# Tuning a nanobody against a RelE/ParE family toxin

The surface covered by this nanobody is mostly helix, with a short stretch of strand from the target's N-terminus alongside. It mixes aliphatic and aromatic side chains with several lysines and a glutamate. The target is a type II toxin-antitoxin system RelE/ParE family toxin from an unclassified Flavobacterium, possibly just one domain of it.

Target sequence: MKIKFSKIAQLEYEEIIYYLYDNFGKEKATKFSDLLKQNLKQVKQFPESFSFFQNTDKRKFMVNPYITVIYYVNKDLECVEILNFWFNRSNPEVLLQHL

Starting nanobody: QVQLQESGGGLVQAGGSLRLSCAASGRTYSIDNMGWFRQAPGKEREFVAAIDRTRIVTNYADSVKGRFTISRDNAKNTVYLQMNSLKPEDTAVYYCAAAIEIDDDDDYQYWGQGTQVTVSS

Computed backbone of the complex, before any changes:
Amino acid sequence: MKIKFSKIAQLEYEEIIYYLYDNFGKEKATKFSDLLKQNLKQVKQFPESFSFFQNTDKRKFMVNPYITVIYYVNKDLECVEILNFWFNRSNPEVLLQHL
Amino acid sequence: QVQLQESGGGLVQAGGSLRLSCAASGRTYSIDNMGWFRQAPGKEREFVAAIDRTRIVTNYADSVKGRFTISRDNAKNTVYLQMNSLKPEDTAVYYCAAAIEIDDDDDYQYWGQGTQVTVSS
């Protein structure tokens, strides 16, 4: 399957990279990107291997203890849609109103 | 589509330096990752360096760490490879590559024609 990022997810990814760089340095930011790519490889090969997000048809995986990725398996388009990056301590209700 | 054009290759003595450039044109707003690969005669093409859209996330092959530096000017849609302390084993055709999405496969969809780098002893 193909991977597609929503515009919001792309901006959230960039914000996470800038945040990690500013607070923890380049090595931490690079590690996050590497972990994300490892997860995306698994999702591309096994799209339904991760659990559902809340009571939605969206799925989730954790990149690290602080950051979760929300995605949707679009079987009609043969595409995994990366919808959002979510900080685990954030209020999920704001995110849910956009899903 | 995206088109990539390398420049800056040439002949240099061992210990010398070269700076490669790769200009991207076309639908450049979609480019996420840009990188350099190289291929010596009779060898498989190998990864050299990559840089993402943020210009913060970089990766290097172990063989070039500390000697090569990748950088990116998003305003010019151009990626650079500064190659210092060159060795004869760095002799290869260097290819610029671009990926349009963050992807798990290191899948670069667009490639330049390559530029020759020759390092003489």

All structures and binding verdicts here were computed, not measured. Numbering runs sequentially along each chain, without an antibody scheme, and mutations are always in the binder.

At the start, the binder's CDR2 lay against target residues E14, I17, Y18, Y21, K26 and S33. Its CDR3 reached the target's F5, Y13, L40, K41 and K44. A script chose the mutations, applying each set to the running best.

## Round 1: T58L/N59R/D103R

The T58L/N59R/D103R mutant should bind the target far less avidly than the running best. In CDR2, T58 had hydrogen-bonded to target K26 and N59 had grazed target D34, while D103 in CDR3 had formed a salt bridge with target K44. Leucine lacks a hydroxyl, and arginine at 103 could repel nearby lysines, but the mutant had no reliable pose to confirm either explanation.

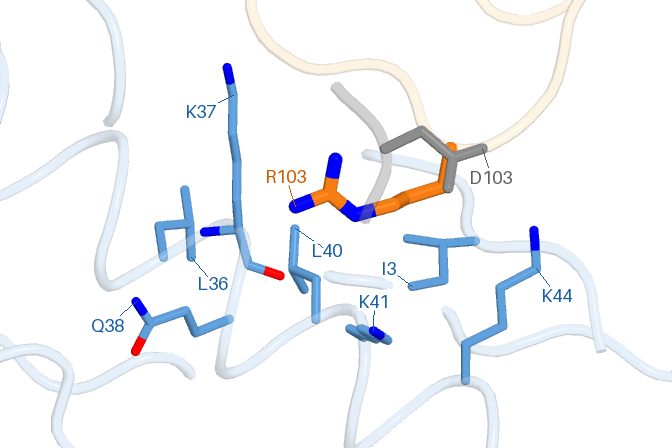
D103R near target L40, K41 and K44, with the old side chain gray, the new one orange and target residues blue. Throughout, dashed lines are the polar contacts of just the one model drawn; a bond that most other predictions lack is treated as absent in the text.

## Round 2: D103S

Relative to the running best, D103S seemed to leave predicted complex formation essentially unaffected. Serine gave up the salt bridge and only brushed target K37, L40 and K44. That bridge appeared dispensable, perhaps because the binder's D104 and D105 also paired with target K44. The starting design stayed in place.

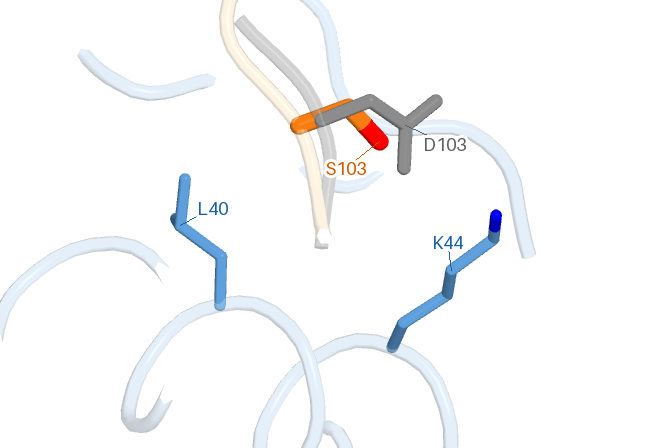
D103S with target L40 and K44.

## Round 3: R53P/T54V/V57S

Predicted binding after R53P/T54V/V57S: sharply reduced. In CDR2, R53 had paired with target E14, T54 had rested on target E14, I17 and Y18, and V57 on target I17 and S33. No dependable pose emerged. Lost charge, a proline-constrained backbone and a less hydrophobic position 57 could all have contributed.

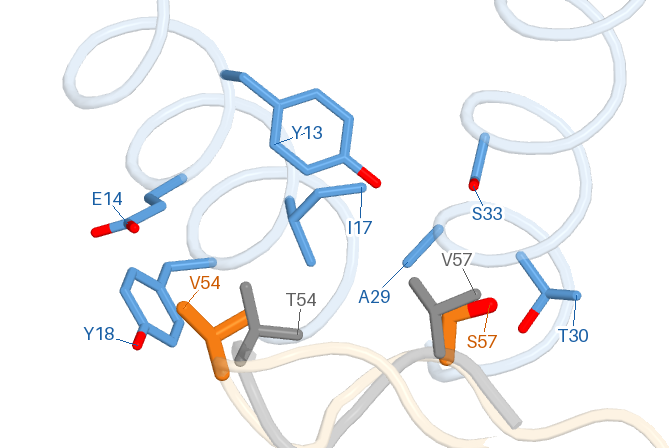
V57S and T54V laid onto the earlier pose, near target E14, I17, Y18 and S33.

## Round 4: R53H

The R53H mutant should bind less avidly than the running best. Its pose was uncertain, but this single mutation showed that the binder's arginine mattered to the prediction. Histidine is shorter and mostly neutral, so it probably could not replace the salt bridge to target E14.

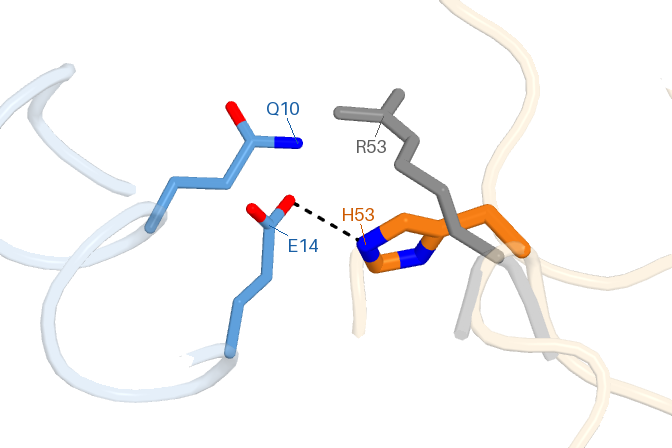
R53H with target Q10 and E14.

## Round 5: I56L/T58L/D104G

Relative to the running best, I56L/T58L/D104G seemed to strongly disfavor the modelled complex. The binder's I56 had nestled against target I17, Y18 and Y21, and T58 had bonded to target K26. Its D104 had lain along target L40, K41 and K44, pairing with the last. With both loops altered and no trustworthy pose, no single mutation could be blamed.

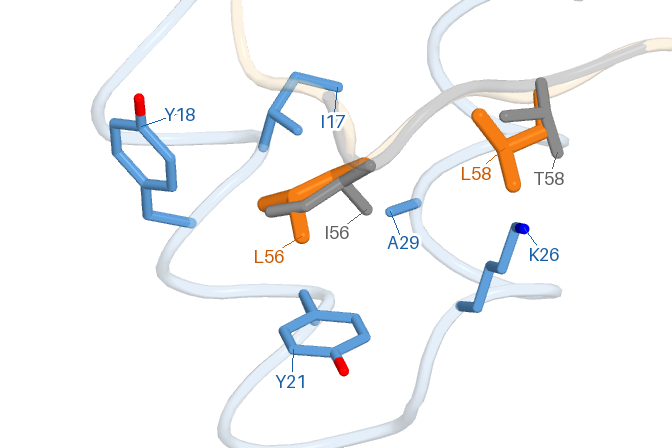
I56L and T58L laid onto the earlier pose, near target I17, Y18, Y21 and K26.

## Round 6: I56M/V57L/D104Q

Predicted binding after I56M/V57L/D104Q: greatly reduced. The binder's I56 and V57 had both leaned on target I17. Their replacements were hydrophobic but lacked beta branching, so shape may have mattered. Glutamine also removed the charge that D104 had offered target K44, and the unresolved pose left both explanations open.

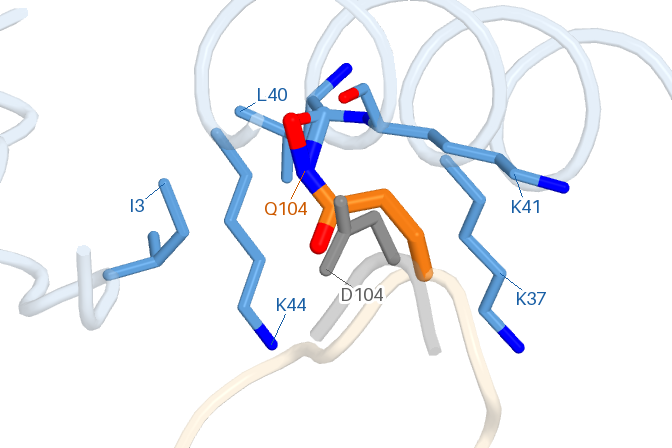
D104Q near target L40, K41 and K44.

## Round 7: R53K/T54P

The R53K/T54P mutant should bind far less avidly than the running best. It could not be placed with confidence. Lysine kept a positive charge for target E14, though with less reach, while proline may have distorted CDR2 where it met target I17 and Y18. Whether lysine alone would serve remained unknown.

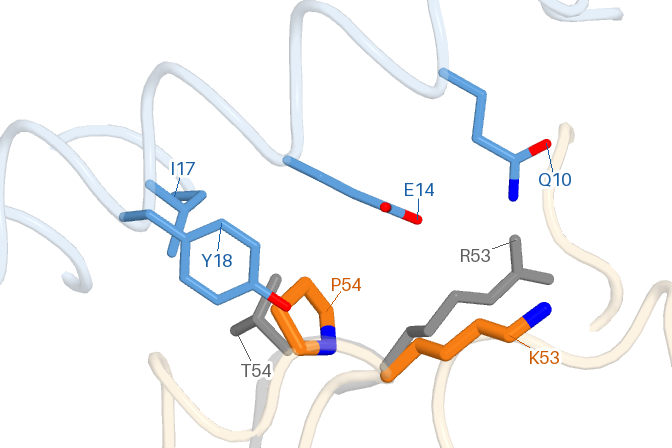
T54P and R53K laid onto the earlier pose, near target Q10, E14, I17 and Y18.

## Round 8: I56L/T58E

Relative to the running best, I56L/T58E seemed to weigh heavily against the predicted complex, leaving no credible pose. Glutamate might in principle pair with target K26, but it is longer than the threonine that had bonded there. Leucine, meanwhile, reshaped the side chain facing target I17, Y18 and Y21. Either could have spoiled the fit.

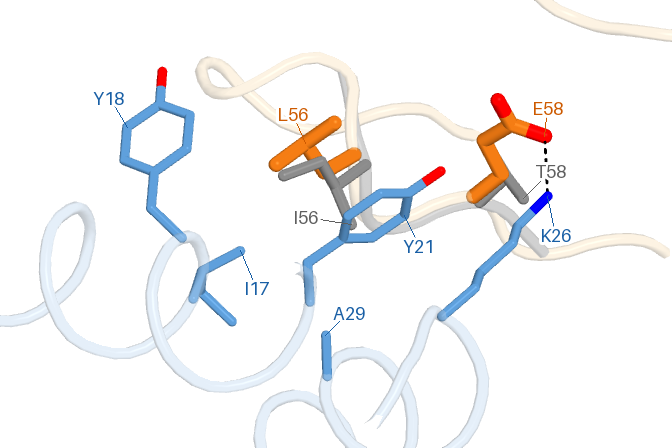
I56L and T58E with target I17, Y18, Y21 and K26.

## Round 9: N33G

Predicted binding after N33G: about unchanged. This CDR1 asparagine had only skimmed target K37, and glycine made no lasting contact, so there was apparently little to lose. The mutation was not kept.

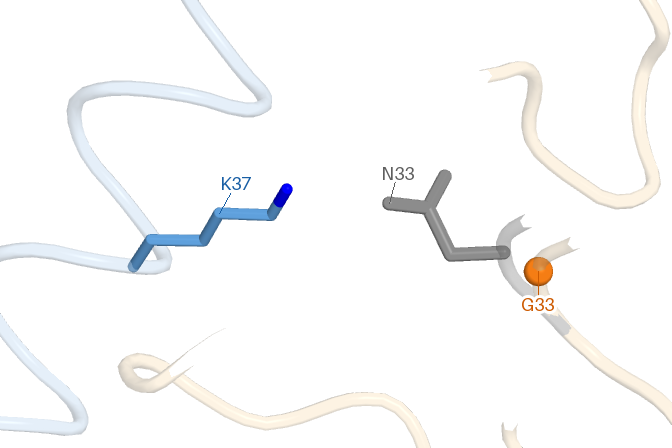
N33G with target K37.

## Round 10: I56F/I102F/D105V

The I56F/I102F/D105V mutant should bind much less avidly than the running best. Bulky rings replaced the binder's I56, which had sat by target Y18 and Y21, and I102, which had sat by target F5 and Y13. Valine removed a salt bridge to target K44. Crowding was plausible, but no firm pose was available to show it.

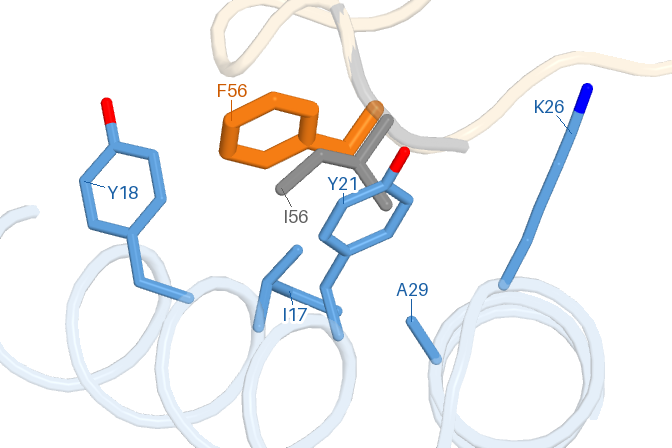
I56F near target I17, Y18 and Y21.

## Round 11: E101M/I102T/D105G

Relative to the running best, E101M/I102T/D105G seemed to disfavor the modelled complex. Where E101 in CDR3 had grazed the target's strand, methionine settled against target F5, Y13, S33, L36 and K37. However, T102 gave up the packing on target F5 and Y13, and G105 lost the bridge to target K44.

The pose also shifted, costing the binder's V57 its packing on target I17, and T58 its packing on target K26. These losses apparently outweighed the local gain.

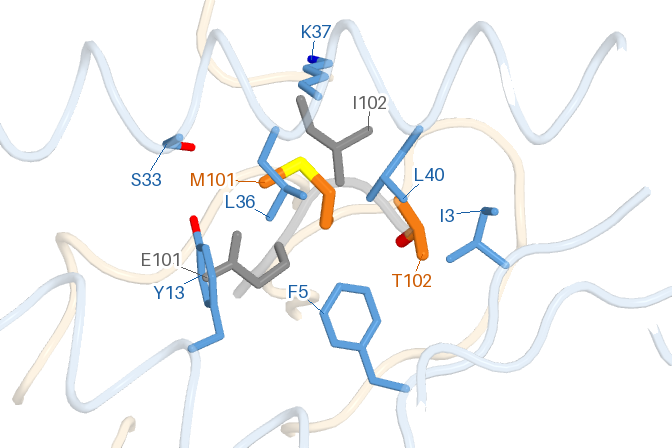
E101M and I102T near target F5, Y13, L36 and K37, with the old binder laid onto the new pose.

## Round 12: D32N/E101Y

Predicted binding after D32N/E101Y: improved. In CDR1, D32 had made no stable contact, whereas asparagine hydrogen-bonded to target Q10, a natural match between amides. In CDR3, tyrosine turned a glancing contact into packing against target K4, whose long side chain can suit a ring. The binder's T58 stopped packing against target K26 but kept its hydrogen bond. Both mutations were carried forward, their individual shares unknown.

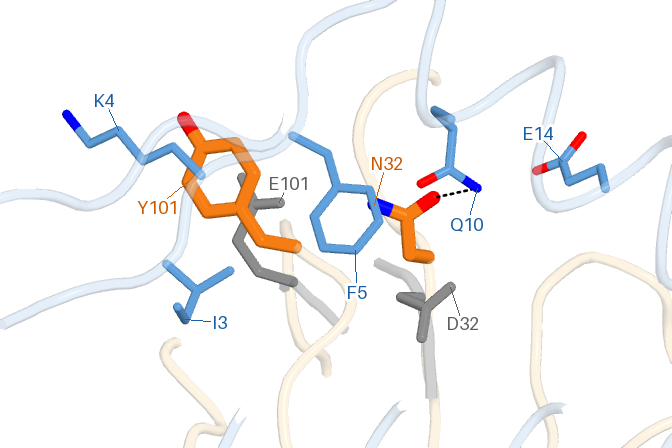
E101Y and D32N near target K4, F5 and Q10.

## Round 13: D52W/V57N/T58D

The D52W/V57N/T58D mutant should bind far less avidly than the running best. Its pose was unreliable, so the causes could only be inferred. In CDR2, tryptophan added bulk where D52 had just reached target Y13, asparagine put a polar group by target I17, and aspartate replaced the hydrogen-bond partner of target K26.

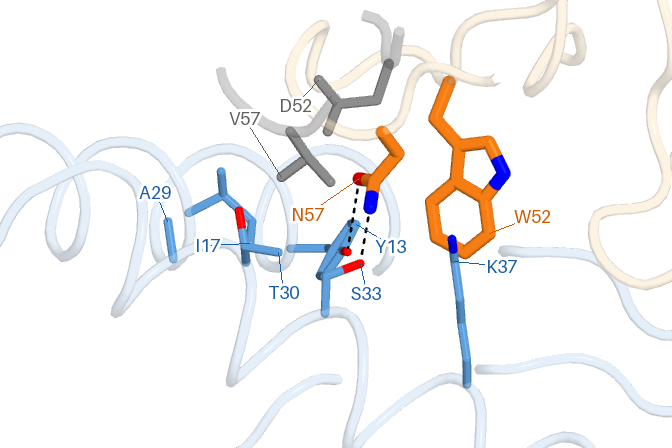
V57N and D52W near target Y13, I17 and S33.

## Round 14: I56L/Y101F

Relative to the running best, I56L/Y101F seemed to strongly disfavor predicted complex formation, and no convincing pose remained. Phenylalanine kept the ring that had met target K4 but dropped its hydroxyl. Leucine again altered the shape facing target I17, Y18 and Y21. Its recurrence in poor variants made I56L a suspect, though it had not been tested alone.

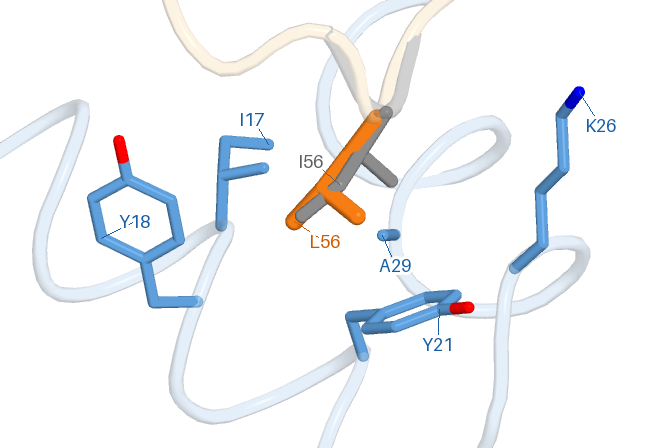
I56L laid onto the earlier pose, near target I17, Y18 and Y21.

## Round 15: V57I

Predicted binding after V57I: improved. Isoleucine kept valine's contacts with target I17 and S33 and also reached target A29. The extra carbon probably filled space along the helices while preserving beta branching. This variant became the running best.

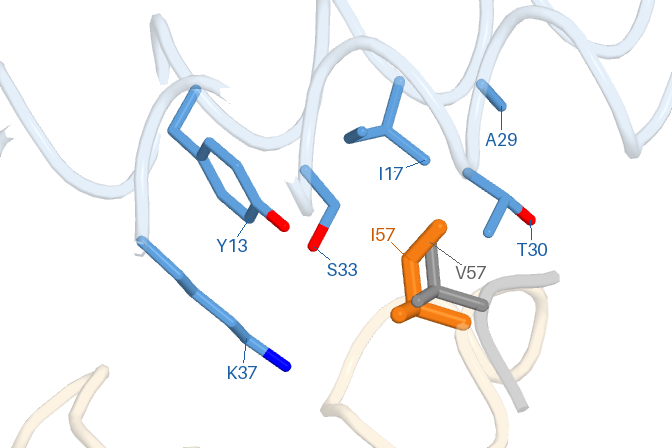
V57I with target I17, A29 and S33.

## Round 16: T54D/I56L/D107N

The T54D/I56L/D107N mutant should bind far less avidly than the running best. It adopted a different pose, in which binder positions 54 and 56 no longer held the patch around target I17 and Y18. Aspartate may have been unwelcome beside target E14. In CDR3, previously unengaged position 107 gained a hydrogen bond to the backbone of target I3, evidently too little to compensate.

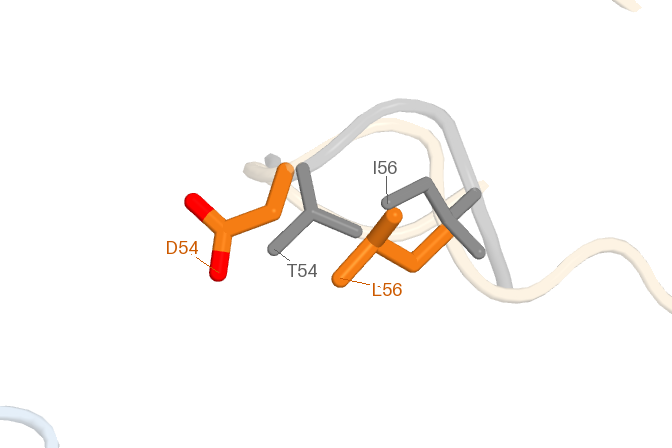
I56L and T54D with the old binder laid onto the new pose, and no target residue close enough to draw.

## Round 17: R55S/I57V/Y101E

Relative to the running best, R55S/I57V/Y101E seemed to disfavor the modelled complex. Position 55 in CDR2 made no persistent contact either way. Valine lost target A29, and glutamate only skimmed target K4 and F5, whereas tyrosine had by now packed against target I3 and K4. Although the binder's D103 picked up target I3, the two reversions likely explained the decline.

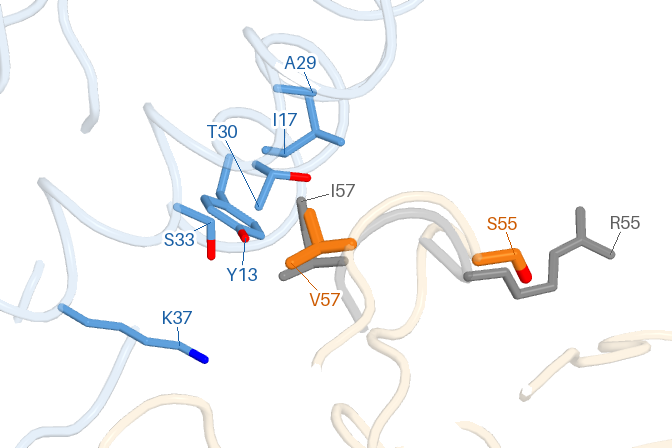
I57V and R55S, with target I17, A29 and S33 among the residues drawn.

## Round 18: I100Y/I102V/D103V

Predicted binding after I100Y/I102V/D103V: greatly improved. In CDR3, previously unengaged position 100 now laid a tyrosine against target K4. V102 left target F5 and Y13 and merely brushed target K37. V103 traded the bridge to target K44 for packing on target L40 and K41. The binder's Y101 left target K4 and lay against target I3, F5, L36 and L40.

Elsewhere, the binder's N32 and R53 gained packing on target Q10, and D52 hydrogen-bonded to target Y13. Better hydrophobic burial by a rearranged CDR3 may explain the gain, but no mutation could be credited alone. All three were kept.

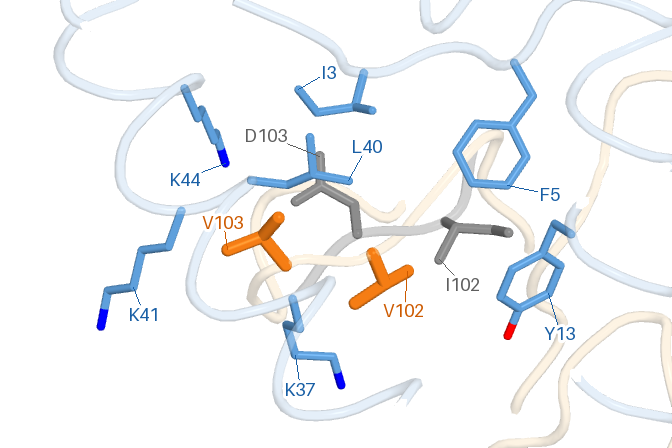
D103V and I102V near target F5, Y13, K37, L40, K41 and K44.

## What this target wants

The overall best design carried D32N/V57I/I100Y/E101Y/I102V/D103V. It had a confidently modelled interface and was predicted to bind far better than the start.

Final nanobody: QVQLQESGGGLVQAGGSLRLSCAASGRTYSINNMGWFRQAPGKEREFVAAIDRTRIITNYADSVKGRFTISRDNAKNTVYLQMNSLKPEDTAVYYCAAAYYVVDDDDYQYWGQGTQVTVSS

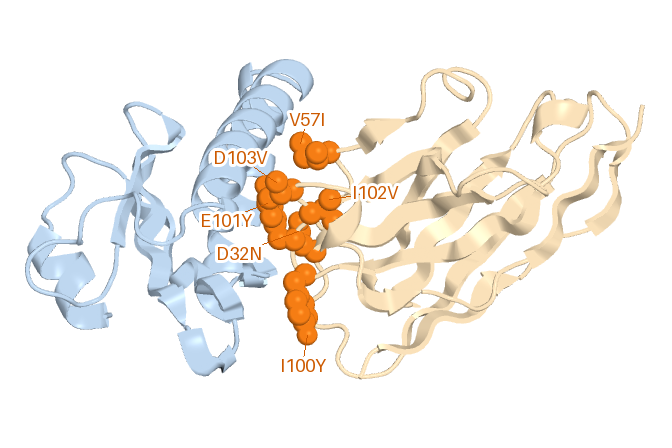
The final complex, with the target pale blue, the binder pale orange and side chains that differ from the start as orange spheres.

In CDR2, the predictions favored arginine at 53 for target E14 and isoleucine at 57 for target I17, A29 and S33, both supported by single mutations. They also favored keeping the binder's beta-branched T54 and I56 against the patch around target Y18, and T58 bonded to target K26, though these positions were only changed in combinations.

In CDR3, they favored tyrosines at 100 and 101 for the target's strand and neighboring leucines, a small valine at 102, and a hydrophobic residue at 103 for target L40 and K41. Aspartates at binder positions 104 and 107 paired with target K44. Polar N32 and D52 supplied the binder's hydrogen bonds to target Q10 and Y13.

The changes to avoid, going by the predictions, were those that removed the binder's R53 or put proline, bulky rings or new acids into CDR2. Even leucine for isoleucine at 56 appeared only in variants expected to bind much more weakly.